Student: The starting design is an antibody Fv against a transketolase-like TK C-terminal-containing protein from Gammaproteobacteria.

The target, possibly a single domain of that protein: GVERQDGPTALILSRQNLAQQERTAEQLANVARGGYVLKDCAGQPELIFIATGSEVELAVAAWDKLTAESVKARVVSMPSTDAFDKQDAAYRESVLPKAVTARVAVEAGIA

The Fv: VH: QVQLVQSGAEVKKPGASVKVSCKAFGYTSDFYIFHWVRQAPGQGLEWVGWILRYIRRANYAQKFQGRVTMTRDTSISTAYMELSRLRSDDTAVYYCAREEIFTDDQFIWGQGTMVTVSS VL: DIQMTQSPSSVSASVGDRVTIACRASESVSYYLNWYQQRPGKAPQLLIYAGTRLQSGVPSRFSGSGSGTDFTLTINSLQPEDFATYYCQQLYFPPHTFGGGTKLEIK

How does it sit?

Tutor: Every structure and binding effect here is predicted from modelled interfaces rather than measured. Numbering is sequential along each chain; binder residues carry VH or VL, and all others belong to the target.

VH Phe31, VH Tyr54 and VH Phe102 cover a hydrophobic patch including target Leu47, Phe49, Val104 and Val106. Along a target helix, VH Ile101 rests on Ala62, VH Glu99 pairs with Lys65, and VL Phe93 meets Ala68. Target Glu69 accepts hydrogen bonds from VH Trp50, VH Asn59 and VL His96, while VH Arg57 forms a salt bridge with Glu46.

Student: Call the best design so far the parent. What does VH p.Phe31Asn / VL p.Pro94Leu do?

Tutor: Predicted affinity hardly moves, so the parent stays. VH Phe31 lies against target Leu47, Phe49 and Val104, whereas the smaller, polar asparagine only grazes Val104. VL Leu94 meets Glu69 as proline does. The pose shifts, and new packing elsewhere may offset the losses.

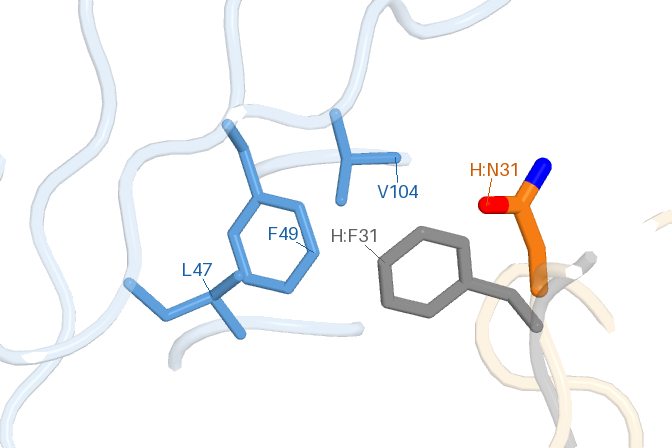
VH p.Phe31Asn, with the old side chain gray, the new one orange, and target Leu47, Phe49 and Val104 blue. These views use one predicted model apiece and draw its polar contacts as dashes; a bond that most other predictions lack is treated as absent in the text.

Student: And VH p.Phe31Ile / VH p.Arg57Tyr?

Tutor: It comes out behind in the prediction. Tyrosine lacks the charge that pairs VH Arg57 with target Glu46, but the pose is too uncertain for contacts to explain the result.

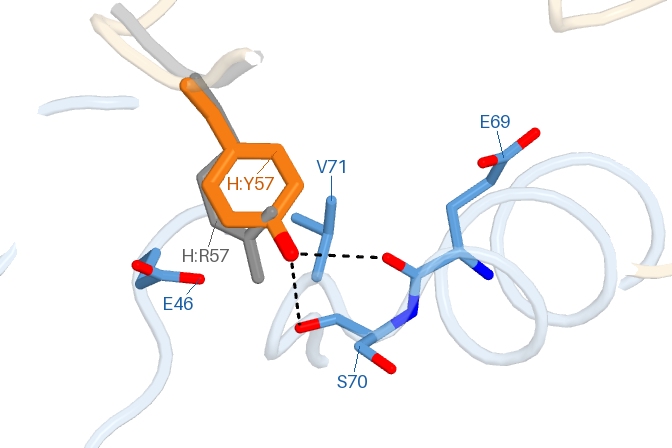
VH p.Arg57Tyr beside target Glu46, Glu69, Ser70 and Val71.

Student: What about VH p.Ile33Phe / VL p.Tyr92Gly?

Tutor: Predicted affinity rises, and this becomes the parent. VH Ile33 only brushes target Lys65, while phenylalanine settles against Lys65 and Leu66. Its broad ring plausibly suits their hydrocarbon portions. VL position 92 skims Ala68 before and after. The pose also shifts, bringing VH Phe102 onto Ile110, so neither mutation can take sole credit.

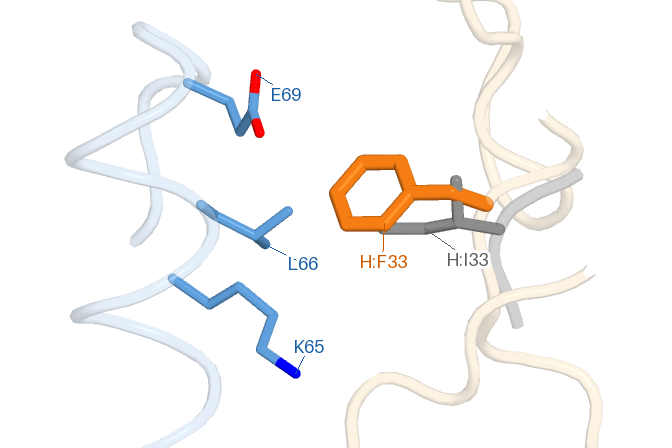
VH p.Ile33Phe with target Lys65, Leu66 and Glu69.

Student: How does VH p.Ile55Val / VL p.Leu91Tyr fare?

Tutor: Its predicted affinity falls. VH Val55 rests on target Leu47, where isoleucine makes only glancing contact, and VL position 91 stays marginal near Glu69. VH Phe31 leaves Leu47, Phe49 and Leu66, but VH Leu52 gains packing, so the cause is unclear.

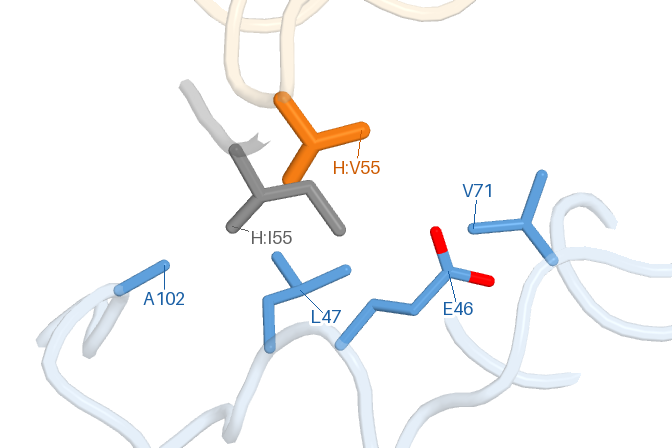
VH p.Ile55Val among target Glu46, Leu47, Val71 and Ala102.

Student: And VH p.Arg57Lys / VL p.Leu91His?

Tutor: This design comes out ahead in the prediction, and both mutations carry forward. VH Lys57 keeps arginine's salt bridge to target Glu46 and contact with Val71, giving up a hydrogen bond to the Ser70 backbone. Where VL Leu91 scarcely reaches Glu69, VL His91 hydrogen-bonds through its backbone to Lys65, which VL Tyr32 now engages too. Closer engagement of Lys65 may be the benefit, though neither mutation is isolated.

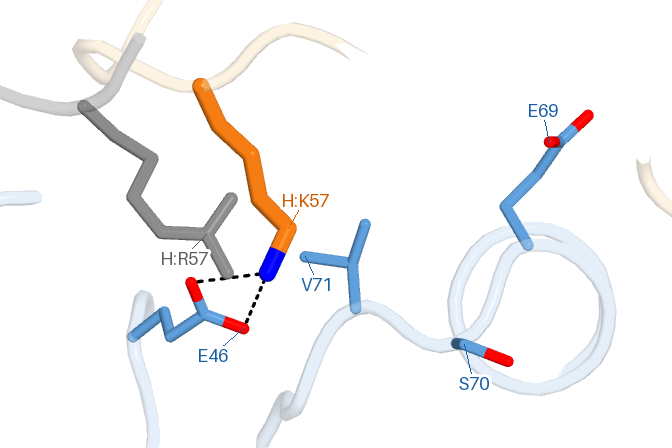
VH p.Arg57Lys near target Glu46, Glu69, Ser70 and Val71.

Student: What happens with VL p.Tyr31Ser / VL p.His96Thr?

Tutor: Predicted affinity falls sharply. VL His96 hydrogen-bonds to target Glu69, which the shorter threonine apparently cannot reach. VL Ser31 loses tyrosine's faint touch on Ala61 and Asp64. The pose shifts, and VL Tyr32 and VL His91 release Lys65, suggesting that VL His96 helps position its neighbours.

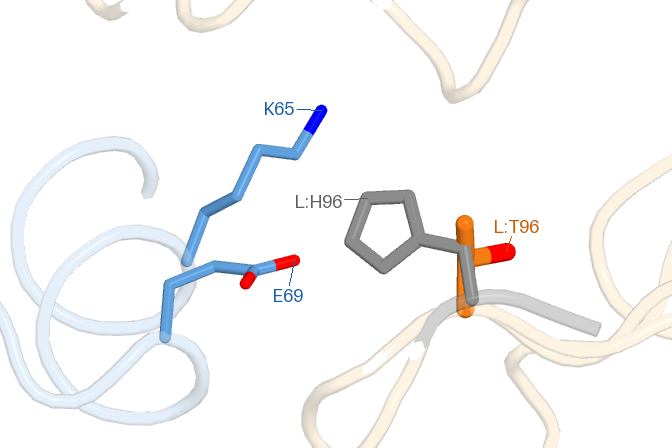
VL p.His96Thr with target Lys65 and Glu69.

Student: And VH p.Phe33Arg / VL p.Tyr31Val?

Tutor: The prediction puts it behind the parent. VH Arg33 gains a salt bridge to target Glu69 but gives up the ring's packing across Lys65, Leu66 and Glu69. VL Val31 loses an already faint contact. Burying charges means stripping away water, so a new ion pair may not repay the lost packing.

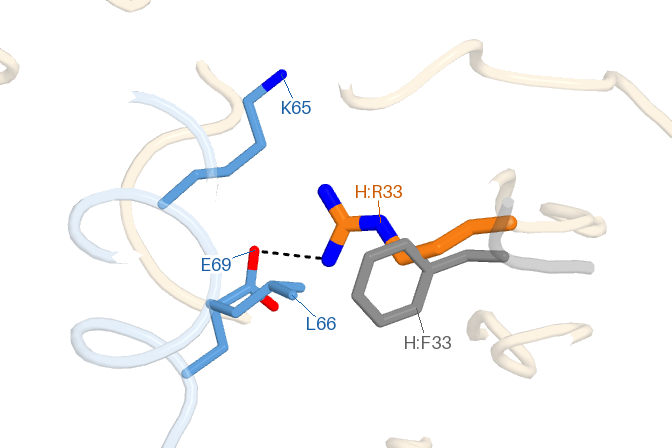
VH p.Phe33Arg beside target Lys65, Leu66 and Glu69.

Student: What of VL p.Ser30Arg / VL p.Tyr32Phe?

Tutor: It draws level in the prediction, and the parent stays. VL Arg30 forms a salt bridge with target Asp64, where serine has no lasting contact. Lacking the hydroxyl, VL Phe32 loses the hydrogen bond to the Lys65 backbone but lies across Asp64, Lys65 and Ala68. The added contacts bring no evident net gain.

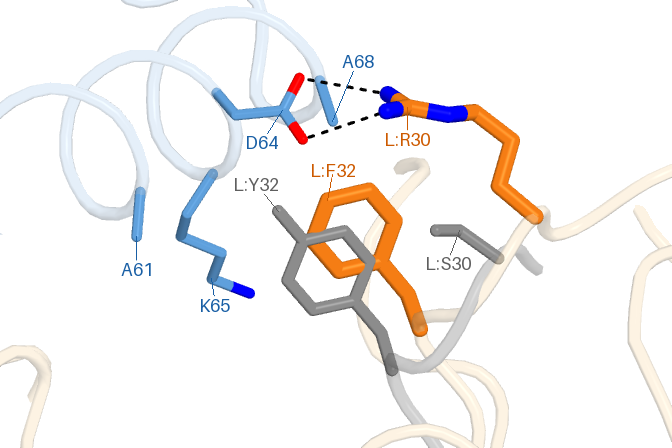
VL p.Ser30Arg / VL p.Tyr32Phe with target Ala61, Asp64, Lys65 and Ala68.

Student: And VL p.Arg53Ser / VL p.Phe93Ser?

Tutor: Here predicted affinity falls. VL position 53 has no stable contact either way, while VL Ser93 gives up the ring that covers target Ala68. Alanine's small side chain leaves room for a ring to lie close to the helix, so that loss is the likelier cause, although contacts also rearrange elsewhere.

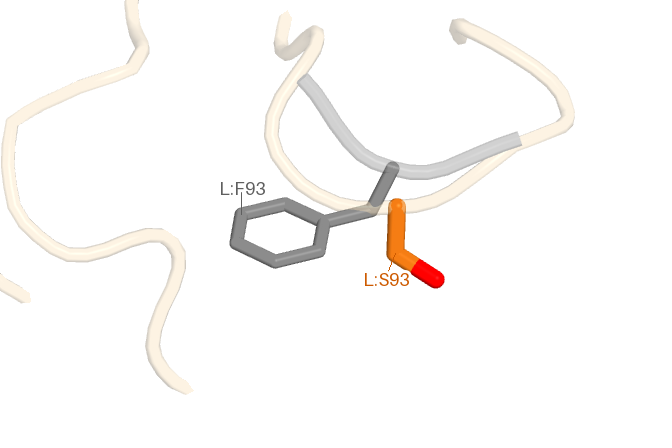
VL p.Phe93Ser, with the old binder superimposed on the new pose and no target residue near enough to draw.

Student: How about VH p.Phe33Gln / VL p.Pro94Tyr?

Tutor: That comes out behind in the prediction. VH Gln33 trades packing on target Lys65, Leu66 and Glu69 for a hydrogen bond to Glu69. VL Tyr94 loses proline's contact with Glu69 and merely skims Ala68. As with arginine, a polar bond seems a poor substitute for VH Phe33, though either mutation could contribute.

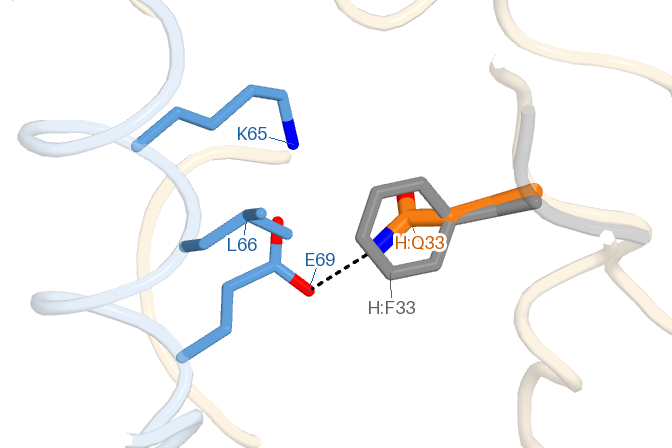
VH p.Phe33Gln near target Lys65, Leu66 and Glu69.

Student: And VH p.Phe102Leu / VL p.Tyr32Trp?

Tutor: Predicted affinity holds steady, so neither is kept. VH Leu102 retains target Phe49 and Val106 but loses phenylalanine's reach to Leu58 and Ala62. VL Trp32 exchanges tyrosine's hydrogen bond for wider packing over Asp64, Lys65 and Ala68. Both sites may be tolerant, or the effects may cancel.

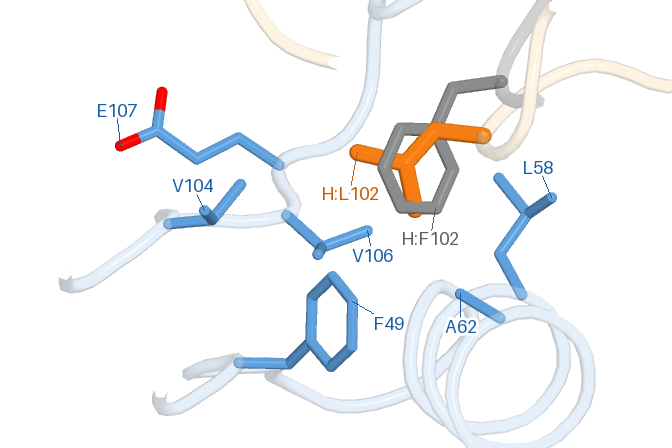
VH p.Phe102Leu among target Phe49, Leu58, Ala62 and Val106.

Student: What does VH p.Asp104Asn / VL p.Tyr32Phe do?

Tutor: The prediction is essentially unchanged, and the parent stands. VH position 104 has no consistent target contact, charged or neutral. VL Phe32 again swaps its hydrogen bond for packing along Asp64, Lys65 and Ala68, suggesting that the hydroxyl is dispensable.

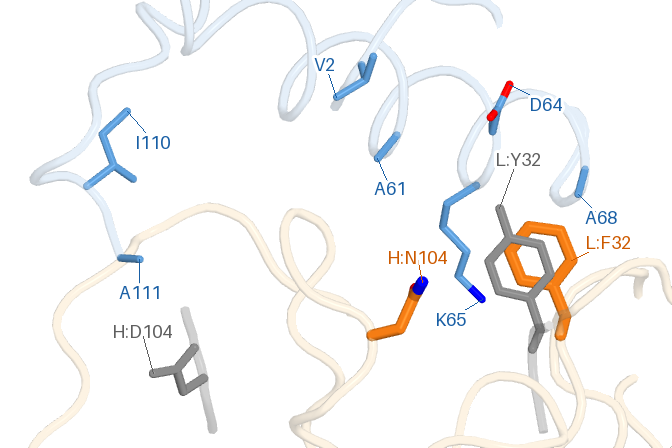
VH p.Asp104Asn / VL p.Tyr32Phe with target residues including Asp64, Lys65, Ala68 and Ile110.

Student: And VH p.Lys57His / VL p.Arg53Ser?

Tutor: It roughly ties in the prediction and is not carried forward. VH His57 replaces the salt bridge to target Glu46 with a hydrogen bond and still meets Val71, so a polar donor may suffice. VL position 53 remains out of contact, which strengthens the suspicion that losing VL Phe93 explains the earlier fall.

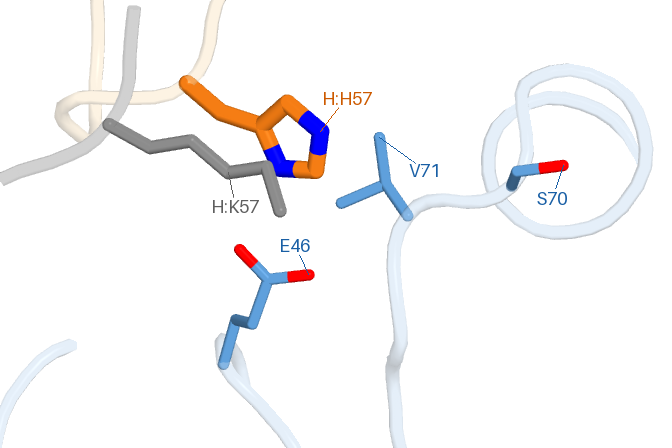
VH p.Lys57His beside target Glu46, Ser70 and Val71.

Student: How does VH p.Tyr54Val / VH p.Phe102Ile compare?

Tutor: Predicted affinity is about the same, leaving the parent in place. VH position 54 switches from target Val104 to Leu47. VH Ile102 keeps Phe49 and Val106 while losing Leu58 and Ala62. This patch seems to accept aliphatic side chains as well as rings.

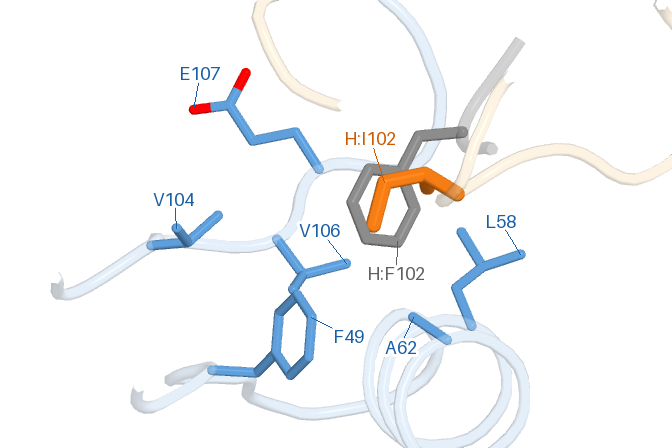
VH p.Phe102Ile with target Phe49, Leu58, Ala62 and Val106.

Student: And VH p.Ile101Asp / VL p.Pro94Tyr?

Tutor: That design comes out far behind in the prediction. VH Ile101 sits against target Ala62, whereas aspartate only grazes Ala62 and Lys65. VL Tyr94 loses proline's contact with Glu69, and the pose shifts. The earlier design containing VL Tyr94 suffers less, so placing a charge beside alanine's methyl group probably adds a penalty.

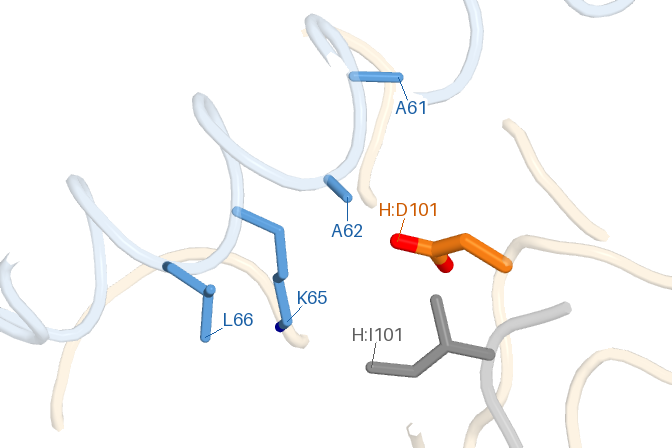
VH p.Ile101Asp near target Ala61, Ala62, Lys65 and Leu66.

Student: What about VH p.Ile101Asn / VL p.Arg53Asn?

Tutor: Predicted affinity falls. VH Asn101 hardly meets target Ala62, where isoleucine fits closely, and VL position 53 makes no regular contact before or after. Asparagine is uncharged, so losing nonpolar packing at VH position 101 appears costly in itself.

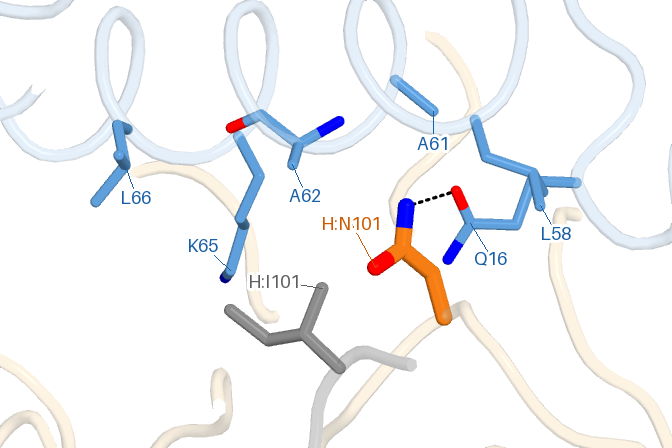
VH p.Ile101Asn among target Leu58, Ala61, Ala62, Lys65 and Leu66.

Student: And VL p.Gly92Tyr / VL p.His96Asn?

Tutor: There is a large fall in predicted affinity. VL Asn96 only brushes target Glu69, losing histidine's hydrogen bond. VL Tyr92, like glycine, makes just slight contact, while VH Phe33 loses Lys65 and VL Phe93 loses Ala68. Both replacements of VL His96 accompany steep falls, which implicates that residue, although the restored bulk at VL position 92 may contribute.

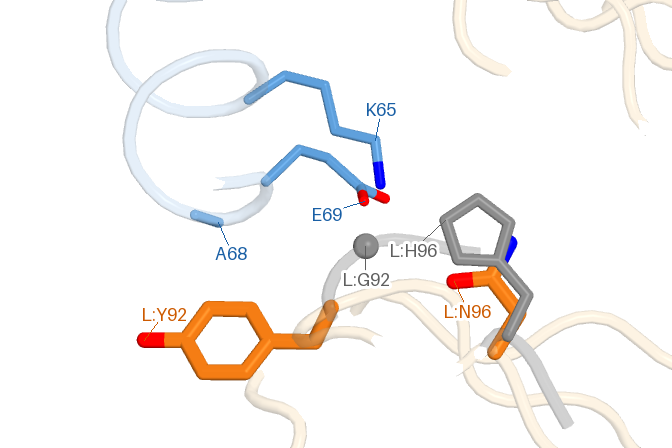
VL p.Gly92Tyr / VL p.His96Asn with target Lys65, Ala68 and Glu69.

Student: What happens with VH p.Phe102Leu / VL p.Tyr32Phe?

Tutor: It comes out about even in the prediction, so the parent remains. Of phenylalanine's partners, VH Leu102 here keeps only target Leu58. VL Phe32 again loses the hydrogen bond and spreads over Asp64, Lys65 and Ala68. Leucine settles differently between designs, consistent with a forgiving hydrophobic surface.

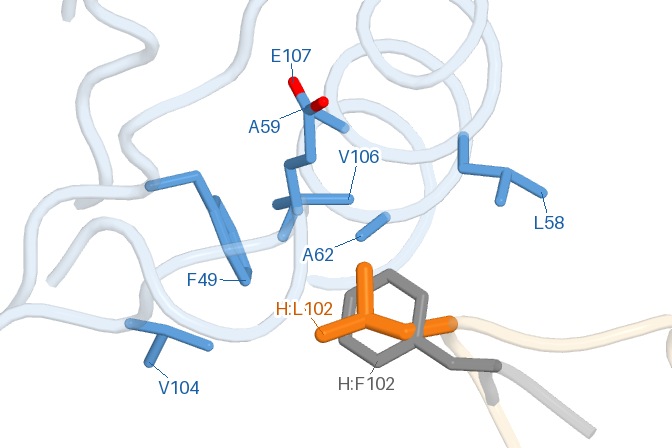
VH p.Phe102Leu beside target Phe49, Leu58, Ala62 and Val106.

Student: Which design is best overall?

Tutor: The one carrying VH p.Ile33Phe / VH p.Arg57Lys / VL p.Leu91His / VL p.Tyr92Gly. It comes out far ahead of the start in the prediction, with moderate confidence in its modelled interface.

Its sequence: VH: QVQLVQSGAEVKKPGASVKVSCKAFGYTSDFYFFHWVRQAPGQGLEWVGWILRYIRKANYAQKFQGRVTMTRDTSISTAYMELSRLRSDDTAVYYCAREEIFTDDQFIWGQGTMVTVSS VL: DIQMTQSPSSVSASVGDRVTIACRASESVSYYLNWYQQRPGKAPQLLIYAGTRLQSGVPSRFSGSGSGTDFTLTINSLQPEDFATYYCQQHGFPPHTFGGGTKLEIK

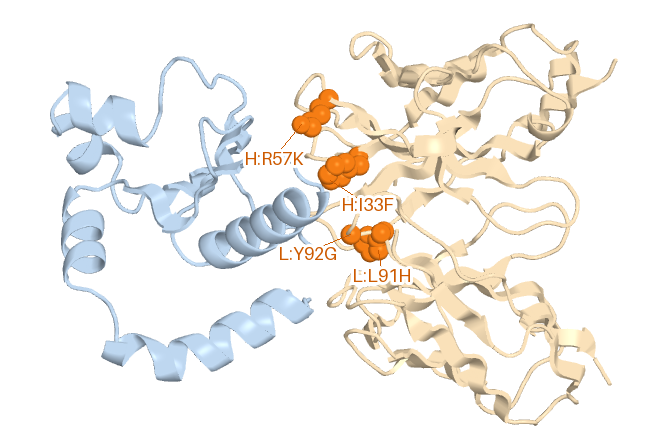
The whole final complex, with the target pale blue, the binder pale orange, and side chains that differ from the start as orange spheres.

Student: So what does this target want from a binder?

Tutor: Because the mutations come in pairs, individual roles are inferences. The predictions favor a close fit along the target helix from Ala62 to Glu69: nonpolar VH Ile101 on Ala62, aromatic VH Phe33 across Lys65 and Leu66, VL Phe93 over Ala68, and VL His96 hydrogen-bonding to Glu69 beside compact VL Pro94. The best design also has glycine at VL position 92 and holds Lys65 with VH Glu99 and the VL His91 backbone.

There is more latitude elsewhere. Lysine or histidine at VH position 57 can partner target Glu46, different aromatics serve at VL position 32, and aliphatic residues can replace the rings at VH positions 54 and 102.

The predictions disfavor polar or charged replacements at VH positions 33 and 101, serine at VL position 93, tyrosine at VL position 94 and, especially, shorter side chains in place of VL His96. They favor preserving the packing along this helix over trading it for an extra hydrogen bond or salt bridge.